Side-chain requirements for a minibinder against a Sua5/YciO/YrdC/YwlC family protein

The chemical problem at this site is to cover exposed nonpolar groups while accommodating the charged and polar side chains scattered among them. Burying hydrocarbon is generally favorable, whereas burying a charge without a partner is costly. The surface, formed by helices and loops, belongs to a Sua5/YciO/YrdC/YwlC family protein from Propionimicrobium lymphophilum. All structures and binding outcomes described here come from computation, and none has been measured.

Target sequence: MAEYLQVHPVNPQHRALVRTAEALRDGAVIAYPTDSGFALGTRLGNQEGVQRIQQIRDLDEKHNHTLVVSEFAQIGKYVEMGNSVFRAIKAATPGRYTFILKASRDVPRMVQNHKRKTVGVRVPDHVTTLALLDELNEPLVSSSLILPGETEAMSDGELIKERLEHDVDIILDSGDVIPDPTTVVDFTVEDAPHIARLGSGDPSLFE

Starting binder sequence: MDFPDDFRSKREFMEYAREFFREFDPDISDEELERLVEEAVRAYERDGFNAFLRFFYFYYEFARERRRRQ

Predicted complex (target, then binder):
């Protein structure tokens, strides 16, 4: 049965963040808030956790996961890019974007697109999640919390508890979130950025 | 949007690097900043922009750990 942690949306309690980070280091799968809805996450390298996320969302093995990091500066460890791409991503983070880039050697194969060797990365604009990532000091492997048959990410922590308390280890709830999907920008298909999915992030920075 | 791979000059790259280092370490001394910029130039000249990014990431982690301990 999941531990349900309610935190203050502006000043998330440090004890809750430490507890969540410790659980993640021990192989937990969590539900946590973002600026695009709730997401499922586990620490980088936790293959069992990734499989649990895939089962909850009914995803196949071809699904690419997203690395969620706390600051723009961390993106460069996990991906490769040129100067102009770097500048564009810096201008757009934190924000409602997922960037697809060539994976570096620091990204486990299980979280990248095997054929293209790409990975998604984002820096979410969410107080609690940024504080958690800072406490964890590692990226999360993440997927939006969209249940099978649904089209939107879940946005209500108590409903997540009701539906998923036997499927996740922690539910981190900072209050309701708006379940607008990120804009996905793919830098690997051609010489210019490609808007793979138009979401809530302003695409004009990449047009 | 324009995607240039290189800088026009070493000076242009050095100023770019200074801006990034100061953004993540606002209290850095000018002396320490110039030493880091010289290391960044060597990384770029050896293995290009991604080598600079990995060097920047190393510095970022060092600076972040120092702030967390304070």
């Amino acid at each position: 049965m999941a531990e349900y942690l309610q935190v203050h949306p502006v000043n998330p309690q440090h004890r809750a963040l430490v507890r969540t980070a410790e659980a993640l280091r021990d192989g937990a799968v969590i539900a946590y808030p973002t600026d695009s809805g709730f997401a499922l996450g586990t620490r980088l390298g936790n293959q069992e956790g990734v499989q649990r996320i895939q089962q909850i969302r009914d995803l196949d093995e071809k699904h690419n996961h997203t690395l969620v990091v706390s600051e723009f500066a961390q993106i460069g460890k996990y991906v490769e890019m040129g100067n102009s791409v770097f500048r564009a991503i810096k201008a757009a983070t934190p924000g409602r974007y997922t960037f697809i880039l060539k994976a570096s050697r620091d990204v486990p194969r299980m979280v990248q697109n095997h054929k293209r060797k790409t990975v998604g990365v984002r820096v979410p604009d969410h107080v609690t999640t940024l504080a958690l990532l800072d406490e964890l000091n590692e990226p999360l492997v993440s997927s939006s919390l969209i249940l099978p048959g649904e089209t939107e990410a879940m946005s209500d922590g108590e409903l997540i508890k009701e539906r998923l308390e036997h499927d996740v280890d922690i539910i981190l709830d900072s209050g309701d979130v708006i379940p607008d999907p990120t804009t996905v920008v793919d830098f690997t298909v051609e010489d210019a950025p490609h808007i793979a999915r138009l979401g809530s992030g302003d695409p004009s920075l990449f047009e | 949007m324009d995607f240039p791979d290189d800088f026009r000059s070493k000076r242009e790259f050095m100023e770019y690097a200074r801006e990034f280092f100061r953004e993540f370490d606002p209290d850095i001394s000018d002396e320490e900043l110039e030493r880091l910029v010289e290391e960044a130039v060597r990384a770029y000249e050896r293995d290009g922009f991604n080598a600079f990014l990995r060097f920047f990431y190393f510095y970022y982690e060092f600076a972040r750990e120092r702030r967390r301990r304070q």

The 70-residue binder faces the target with its first and third helices and its N-terminal loop. Each mutant is made from, and compared with, the best design so far, called the reference. Mutations always refer to the binder.

In comparison to the reference, the binder carrying F7I+F56L shows a predicted loss of affinity. In the reference, Phe7 in the N-terminal loop rests on target Asn83, and Phe56 in helix 3 on target Ala73. Smaller aliphatic side chains may cover these residues less well than flat rings do, but the mutant has no reliable pose in which to check this.

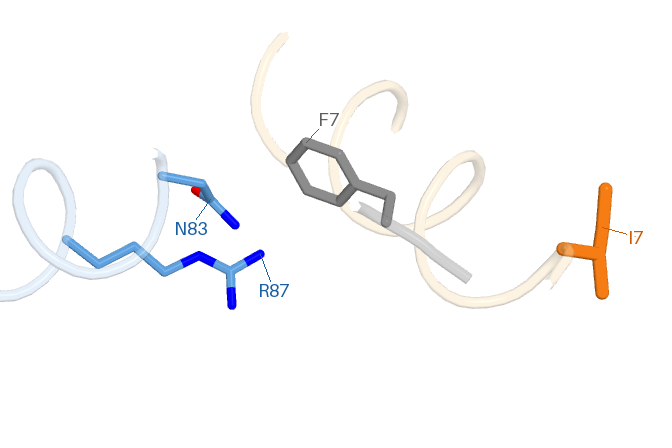
F7I near target Asn83 and Arg87, with the mutant laid onto the earlier pose; in close-ups the old side chain is gray, the new one orange and the target's residues blue. Throughout, dashed lines are the polar contacts of just the one model drawn; the description keeps to bonds found in a majority of the models.

Within the binder, the P4V+R54E+Y57N change decreases the predicted affinity. Loop residue Pro4 and helix 3 residue Arg54 only graze the target, while Tyr57 lies against target Gln74 and Lys77. Asparagine cannot supply the same broad face, and R54E reverses a charge. Either could matter, although the mutant's placement is too uncertain to tell.

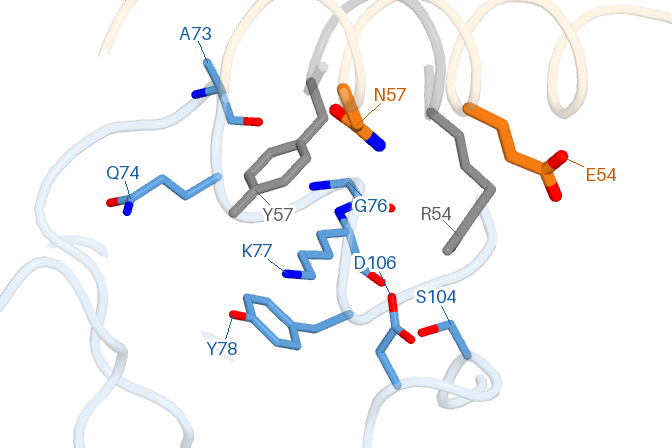
Y57N and R54E beside target Gln74, Lys77 and Asp106.

Predicted binding strength for F7L+F49L+E61Y is far lower than for the reference. Phe49 in helix 3 covers target Gly82, Asn83 and Phe86, so replacing it together with Phe7 removes both rings from target Asn83. A bulky tyrosine also replaces Glu61, which hardly reaches target Gln74 and Asn137. No dependable complex emerges, and the effects cannot be separated.

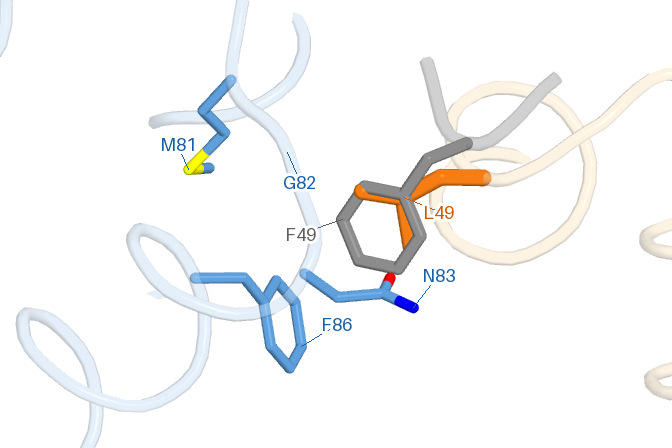
F49L beside target Met81, Gly82, Asn83 and Phe86.

With E23K+E65Y+R68L, predicted binding goes down. Glu23 in helix 1 normally forms a salt bridge with target Lys90, and Arg68 in helix 3 forms one with target Asp134 while also hydrogen bonding to its backbone. Glu65 only brushes target Asn137. The mutant cannot be placed with confidence, plausibly because neither new residue can keep its salt bridge and Lys23 would face a like charge.

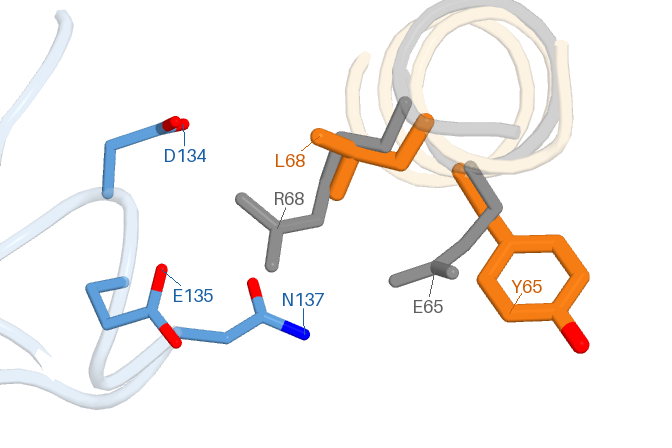
R68L and E65Y near target Asp134, Glu135 and Asn137, with the mutant laid onto the earlier pose.

As far as binding the target goes, E23P+L53Y+R64L is predicted to be highly detrimental. Proline removes the charge paired with target Lys90 and may distort helix 1. In helix 3, tyrosine adds bulk where Leu53 meets target Met81 and Phe86, and leucine cannot make the hydrogen bond from Arg64 to target Asn137. Without a trustworthy pose, all remain possible causes.

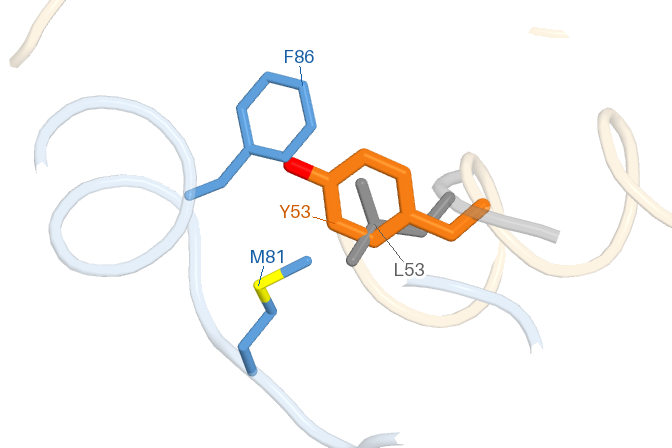
L53Y beside target Met81 and Phe86.

If N50F were made, binding would probably be compromised. Asn50 in helix 3 sits against target Glu80 and hydrogen bonds to the backbone of target Met81. The mutant's binding geometry is unresolved, but this single mutation suggests that the position needs a compact polar group, since a phenyl ring is larger and cannot form that bond.

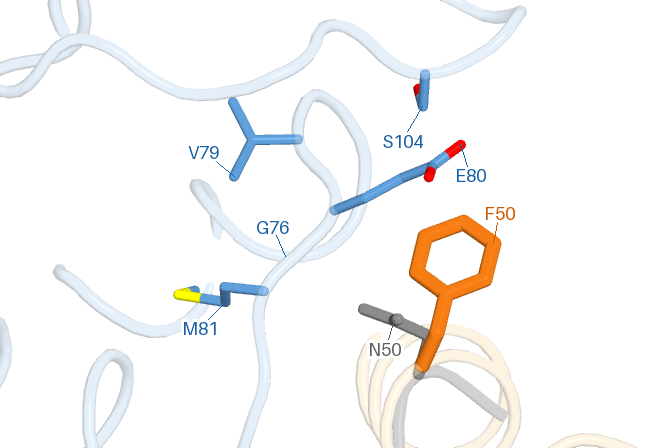
N50F beside target Val79, Glu80 and Met81.

Compared with the reference, the F3V mutant shows essentially no change in predicted affinity. Phe3 in the N-terminal loop touches target Ser84, Val85, Phe187, Ala192 and Pro193, whereas valine rests on target Arg87. That these contacts can be exchanged so freely suggests that the ring contributes little. The starting design remains the reference.

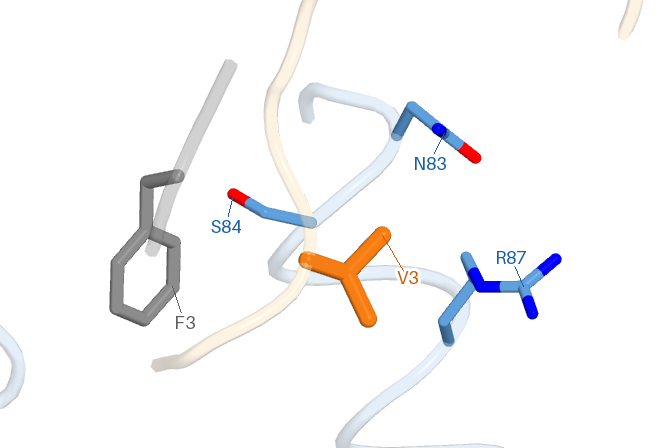
F3V near target Asn83, Ser84 and Arg87, with the old binder laid onto the new pose.

The L53A+E61M change greatly increases the predicted affinity. In helix 3, Ala53 keeps the contact with target Phe86 but gives up target Met81, and Met61 settles against target Gln74, which glutamate scarcely reached. Elsewhere, binder Phe3 leaves target Val85 and Pro193, and binder Tyr60 loses its hydrogen bond to target Glu71. A smaller residue may let the helix seat better, and methionine may suit the edge better than a carboxylate, but neither is tested alone. This mutant becomes the reference.

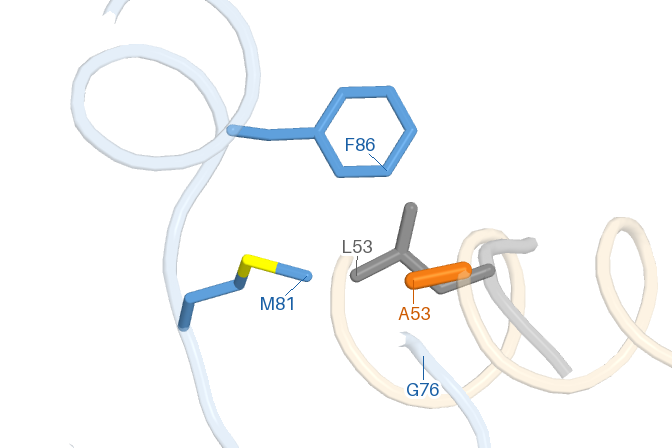
L53A beside target Gly76, Met81 and Phe86.

Binding of the F20E+F56L+R64K mutant is predicted to be weaker than that of the reference. Glu20 in helix 1 forms a salt bridge with target Lys90 but abandons the packing of Phe20 on target Phe86 and Lys90. Leu56 touches target Ala73 and Phe86, and Lys64 keeps the bonds that arginine now makes to target Asp134 and Asn137. Binder Ala53 and Met61 lose their contacts, and binder Glu23 approaches the like-charged target Glu71. The new salt bridge may be poor compensation for lost nonpolar cover.

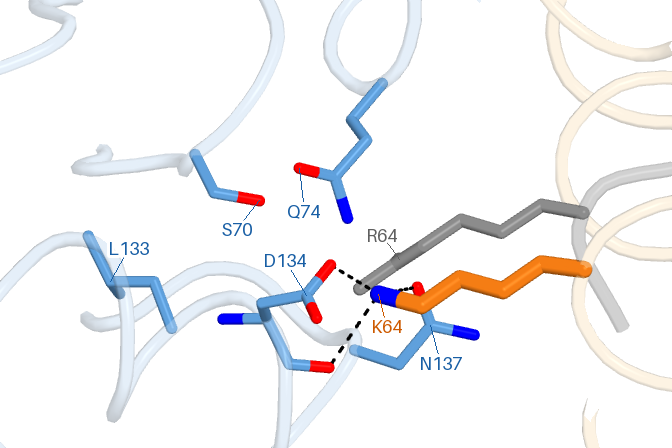
R64K beside target Gln74, Asp134 and Asn137.

With R54E alone, predicted binding drops sharply. In the present reference, Arg54 hydrogen bonds to the backbone of target Lys77 and forms a salt bridge with target Asp106. Glutamate loses both and puts a negative charge near that aspartate, which probably explains the result. Binder Met61 also leaves target Gln74, while binder Asp6 gains a contact with target Asn83.

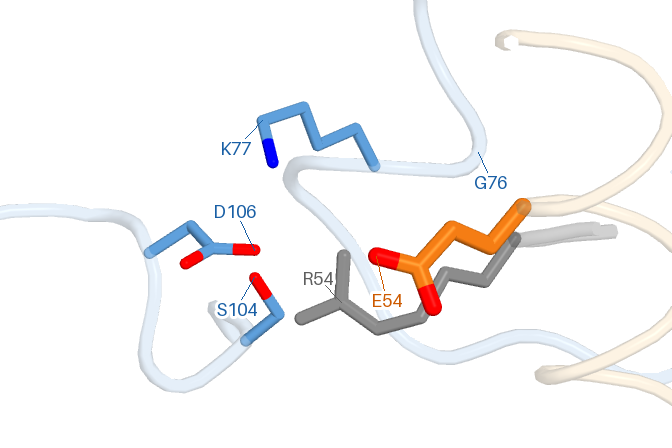
R54E beside target Lys77, Ser104 and Asp106.

For binding, D6I is predicted to be detrimental. Asp6 in the N-terminal loop only skims target Ser84, and isoleucine makes no lasting contact. Binder Met61 again parts from target Gln74, but the local contacts do not explain the loss.

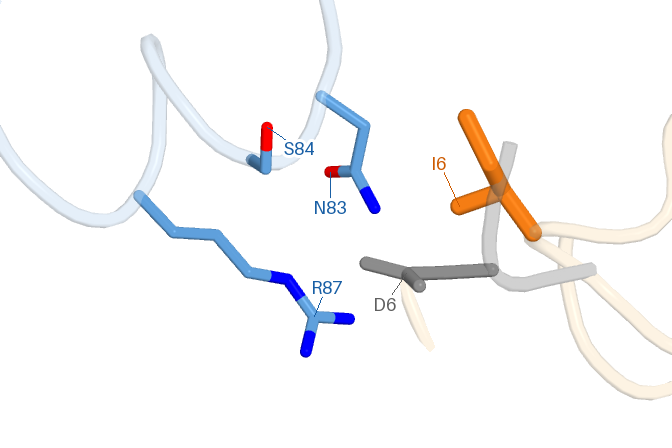
D6I near target Asn83, Ser84 and Arg87.

If F49M were made, binding would probably be improved. Methionine covers the same target residues as phenylalanine, namely Gly82, Asn83 and Phe86. Binder Tyr16 gains packing on target Phe86 and loses its hydrogen bond to target Asn83. A flexible, unbranched chain may fit here better than a ring or the branched leucine tried earlier alongside other mutations. F49M is carried forward.

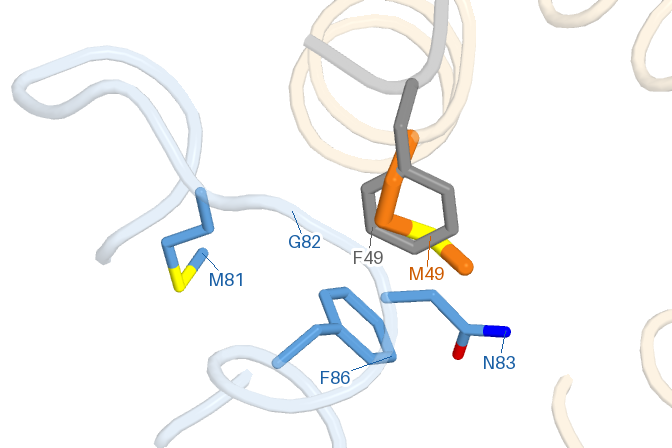
F49M beside target Met81, Gly82, Asn83 and Phe86.

Relative to the reference, the binder carrying Y16F+Y44F+R64K shows a predicted gain in affinity. Phe16 in helix 1 stays on target Arg87 but leaves target Phe86, and position 44 in helix 2 is off the interface before and after. Lys64 preserves the bonds to target Asp134 and Asn137 and also packs on the latter. Binder Met61 moves from target Gln74 to Asn137, and binder Phe24 loses target Ala73 and Lys90. These mixed shifts single out no cause, and all three mutations enter the reference.

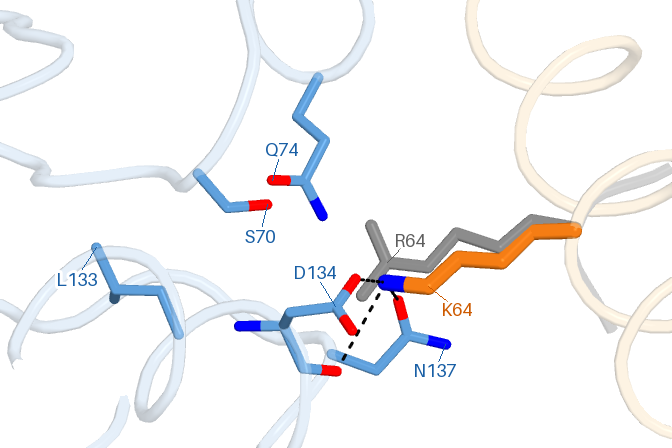
R64K beside target Ser70, Asp134 and Asn137.

The F24Y change leaves the predicted affinity about the same. Phe24 in helix 1 has no persistent contact in this reference, whereas tyrosine lies against target Ala73 and Lys90. The backbone of binder Asp5 also hydrogen bonds to target Asn83, and binder Met61 returns from target Asn137 to Gln74. The added contacts bring no evident benefit, and the mutation is not kept.

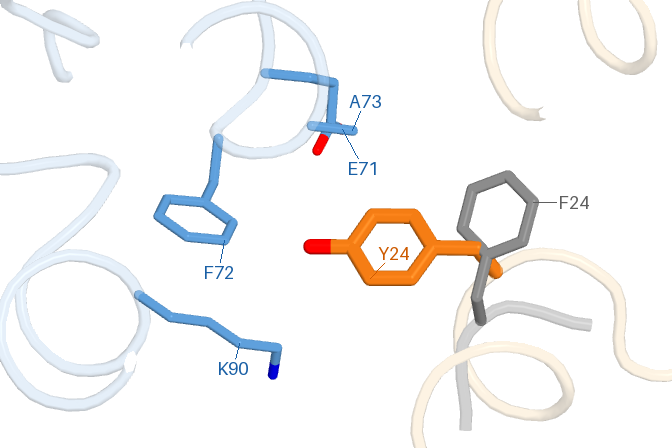
F24Y beside target Glu71, Ala73 and Lys90.

Predicted binding strength for F56N+Y60M+K64N falls far below that of the reference. These positions line one face of helix 3, where Phe56 covers target Ala73, Tyr60 spans target Glu71, Ala73 and Gln74, and Lys64 bonds to target Asp134 and Asn137. No credible pose is found, possibly because two rings and a positive charge disappear together.

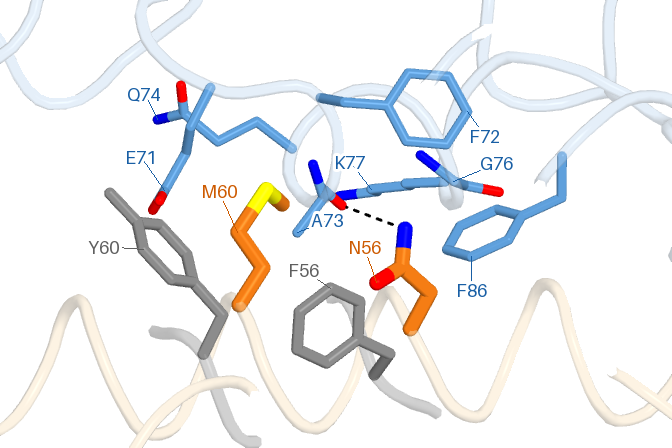
Y60M and F56N beside target Glu71, Ala73, Gln74 and Phe86.

With F20L, predicted binding goes up. Leucine retains the packing on target Phe86 and Lys90, and neighboring rings gain contacts, binder Phe24 with target Ala73 and Lys90 and binder Phe56 with target Phe86. Binder Met61 and Lys64 cease to pack on target Asn137. Leucine may make room for those rings while preserving the nonpolar cover that glutamate lacks. This mutant becomes the reference.

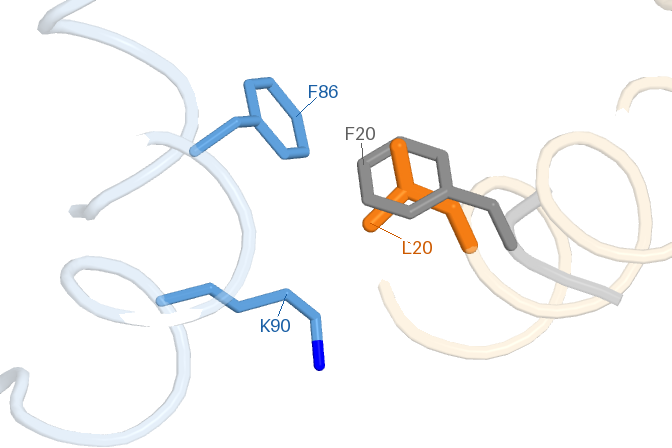
F20L beside target Phe86 and Lys90.

As far as predicted binding goes, F24Y+E39R is neutral. Tyr24 keeps the packing of Phe24 on target Glu71, Ala73 and Lys90 and adds a hydrogen bond to Glu71. Position 39 in helix 2 stays clear of the target with either charge. Neither mutation is adopted.

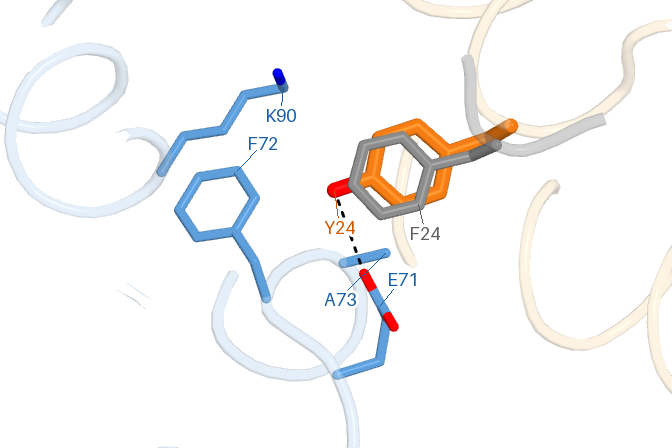
F24Y near target Glu71, Phe72, Ala73 and Lys90.

If F24Y alone were made in this reference, binding would probably be unaffected. The same packing and the same hydrogen bond to target Glu71 appear, so E39R is unlikely to have masked a benefit. The bond may merely replace those that both groups would make with water. Phe24 is retained.

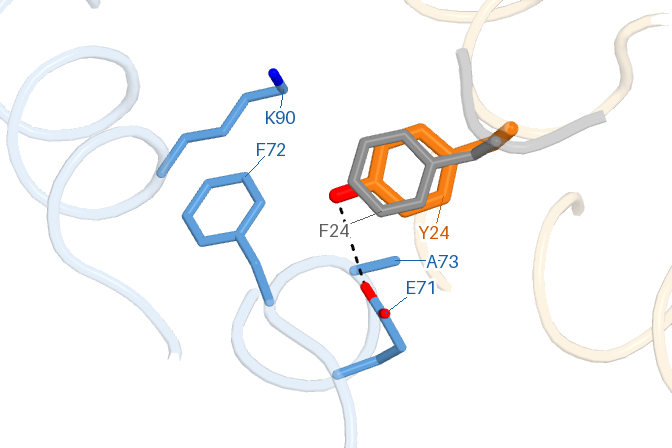
F24Y with target Glu71, Ala73 and Lys90.

The best design overall carries Y16F+F20L+Y44F+F49M+L53A+E61M+R64K. It has a confidently modelled interface and is predicted to bind far better than the starting design.

Final binder sequence: MDFPDDFRSKREFMEFARELFREFDPDISDEELERLVEEAVRAFERDGMNAFARFFYFYYMFAKERRRRQ

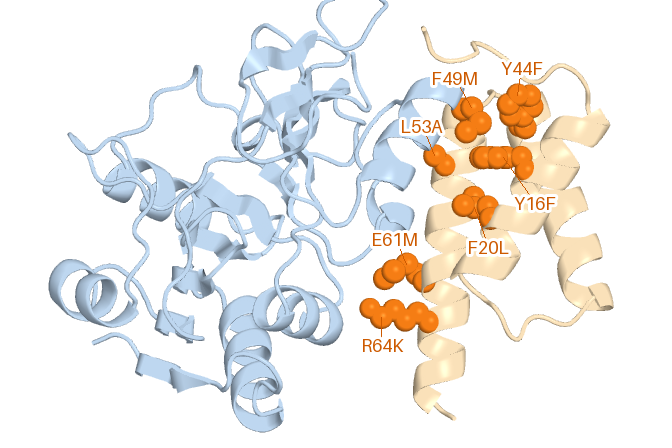
The final complex, with the target pale blue, the binder pale orange and the side chains that differ from the start as orange spheres.

The predictions favor a binder that surrounds target Phe86 with nonpolar side chains of moderate size. Leu20 and Met49 each improve on phenylalanine, and they share this patch with binder Phe16, Phe52, Ala53 and Phe56. Ala53 is supported only jointly with Met61, which lies on target Gln74. Along target Glu71, Ala73, Gln74 and Lys77, the favored design keeps the binder's aromatic Phe56, Tyr57 and Tyr60, although their replacements are tested only in combination. Binder position 24 accepts phenylalanine or tyrosine.

Around this core, the predictions favor matched polar partners. The clearest cases are binder Arg54, paired with target Asp106 and the Lys77 backbone, and binder Asn50, bonded to the target Met81 backbone. Less direct evidence supports binder Glu23 opposite target Lys90, and lysine or arginine at binder position 64 opposite target Asp134 and Asn137. They argue against an acid at binder position 54, a bulky ring at 50, isoleucine at 6 and, more tentatively, a charge at 20. They also caution against judging a mutation by its added contacts, since an extra hydrogen bond at the rim can leave predicted binding unchanged.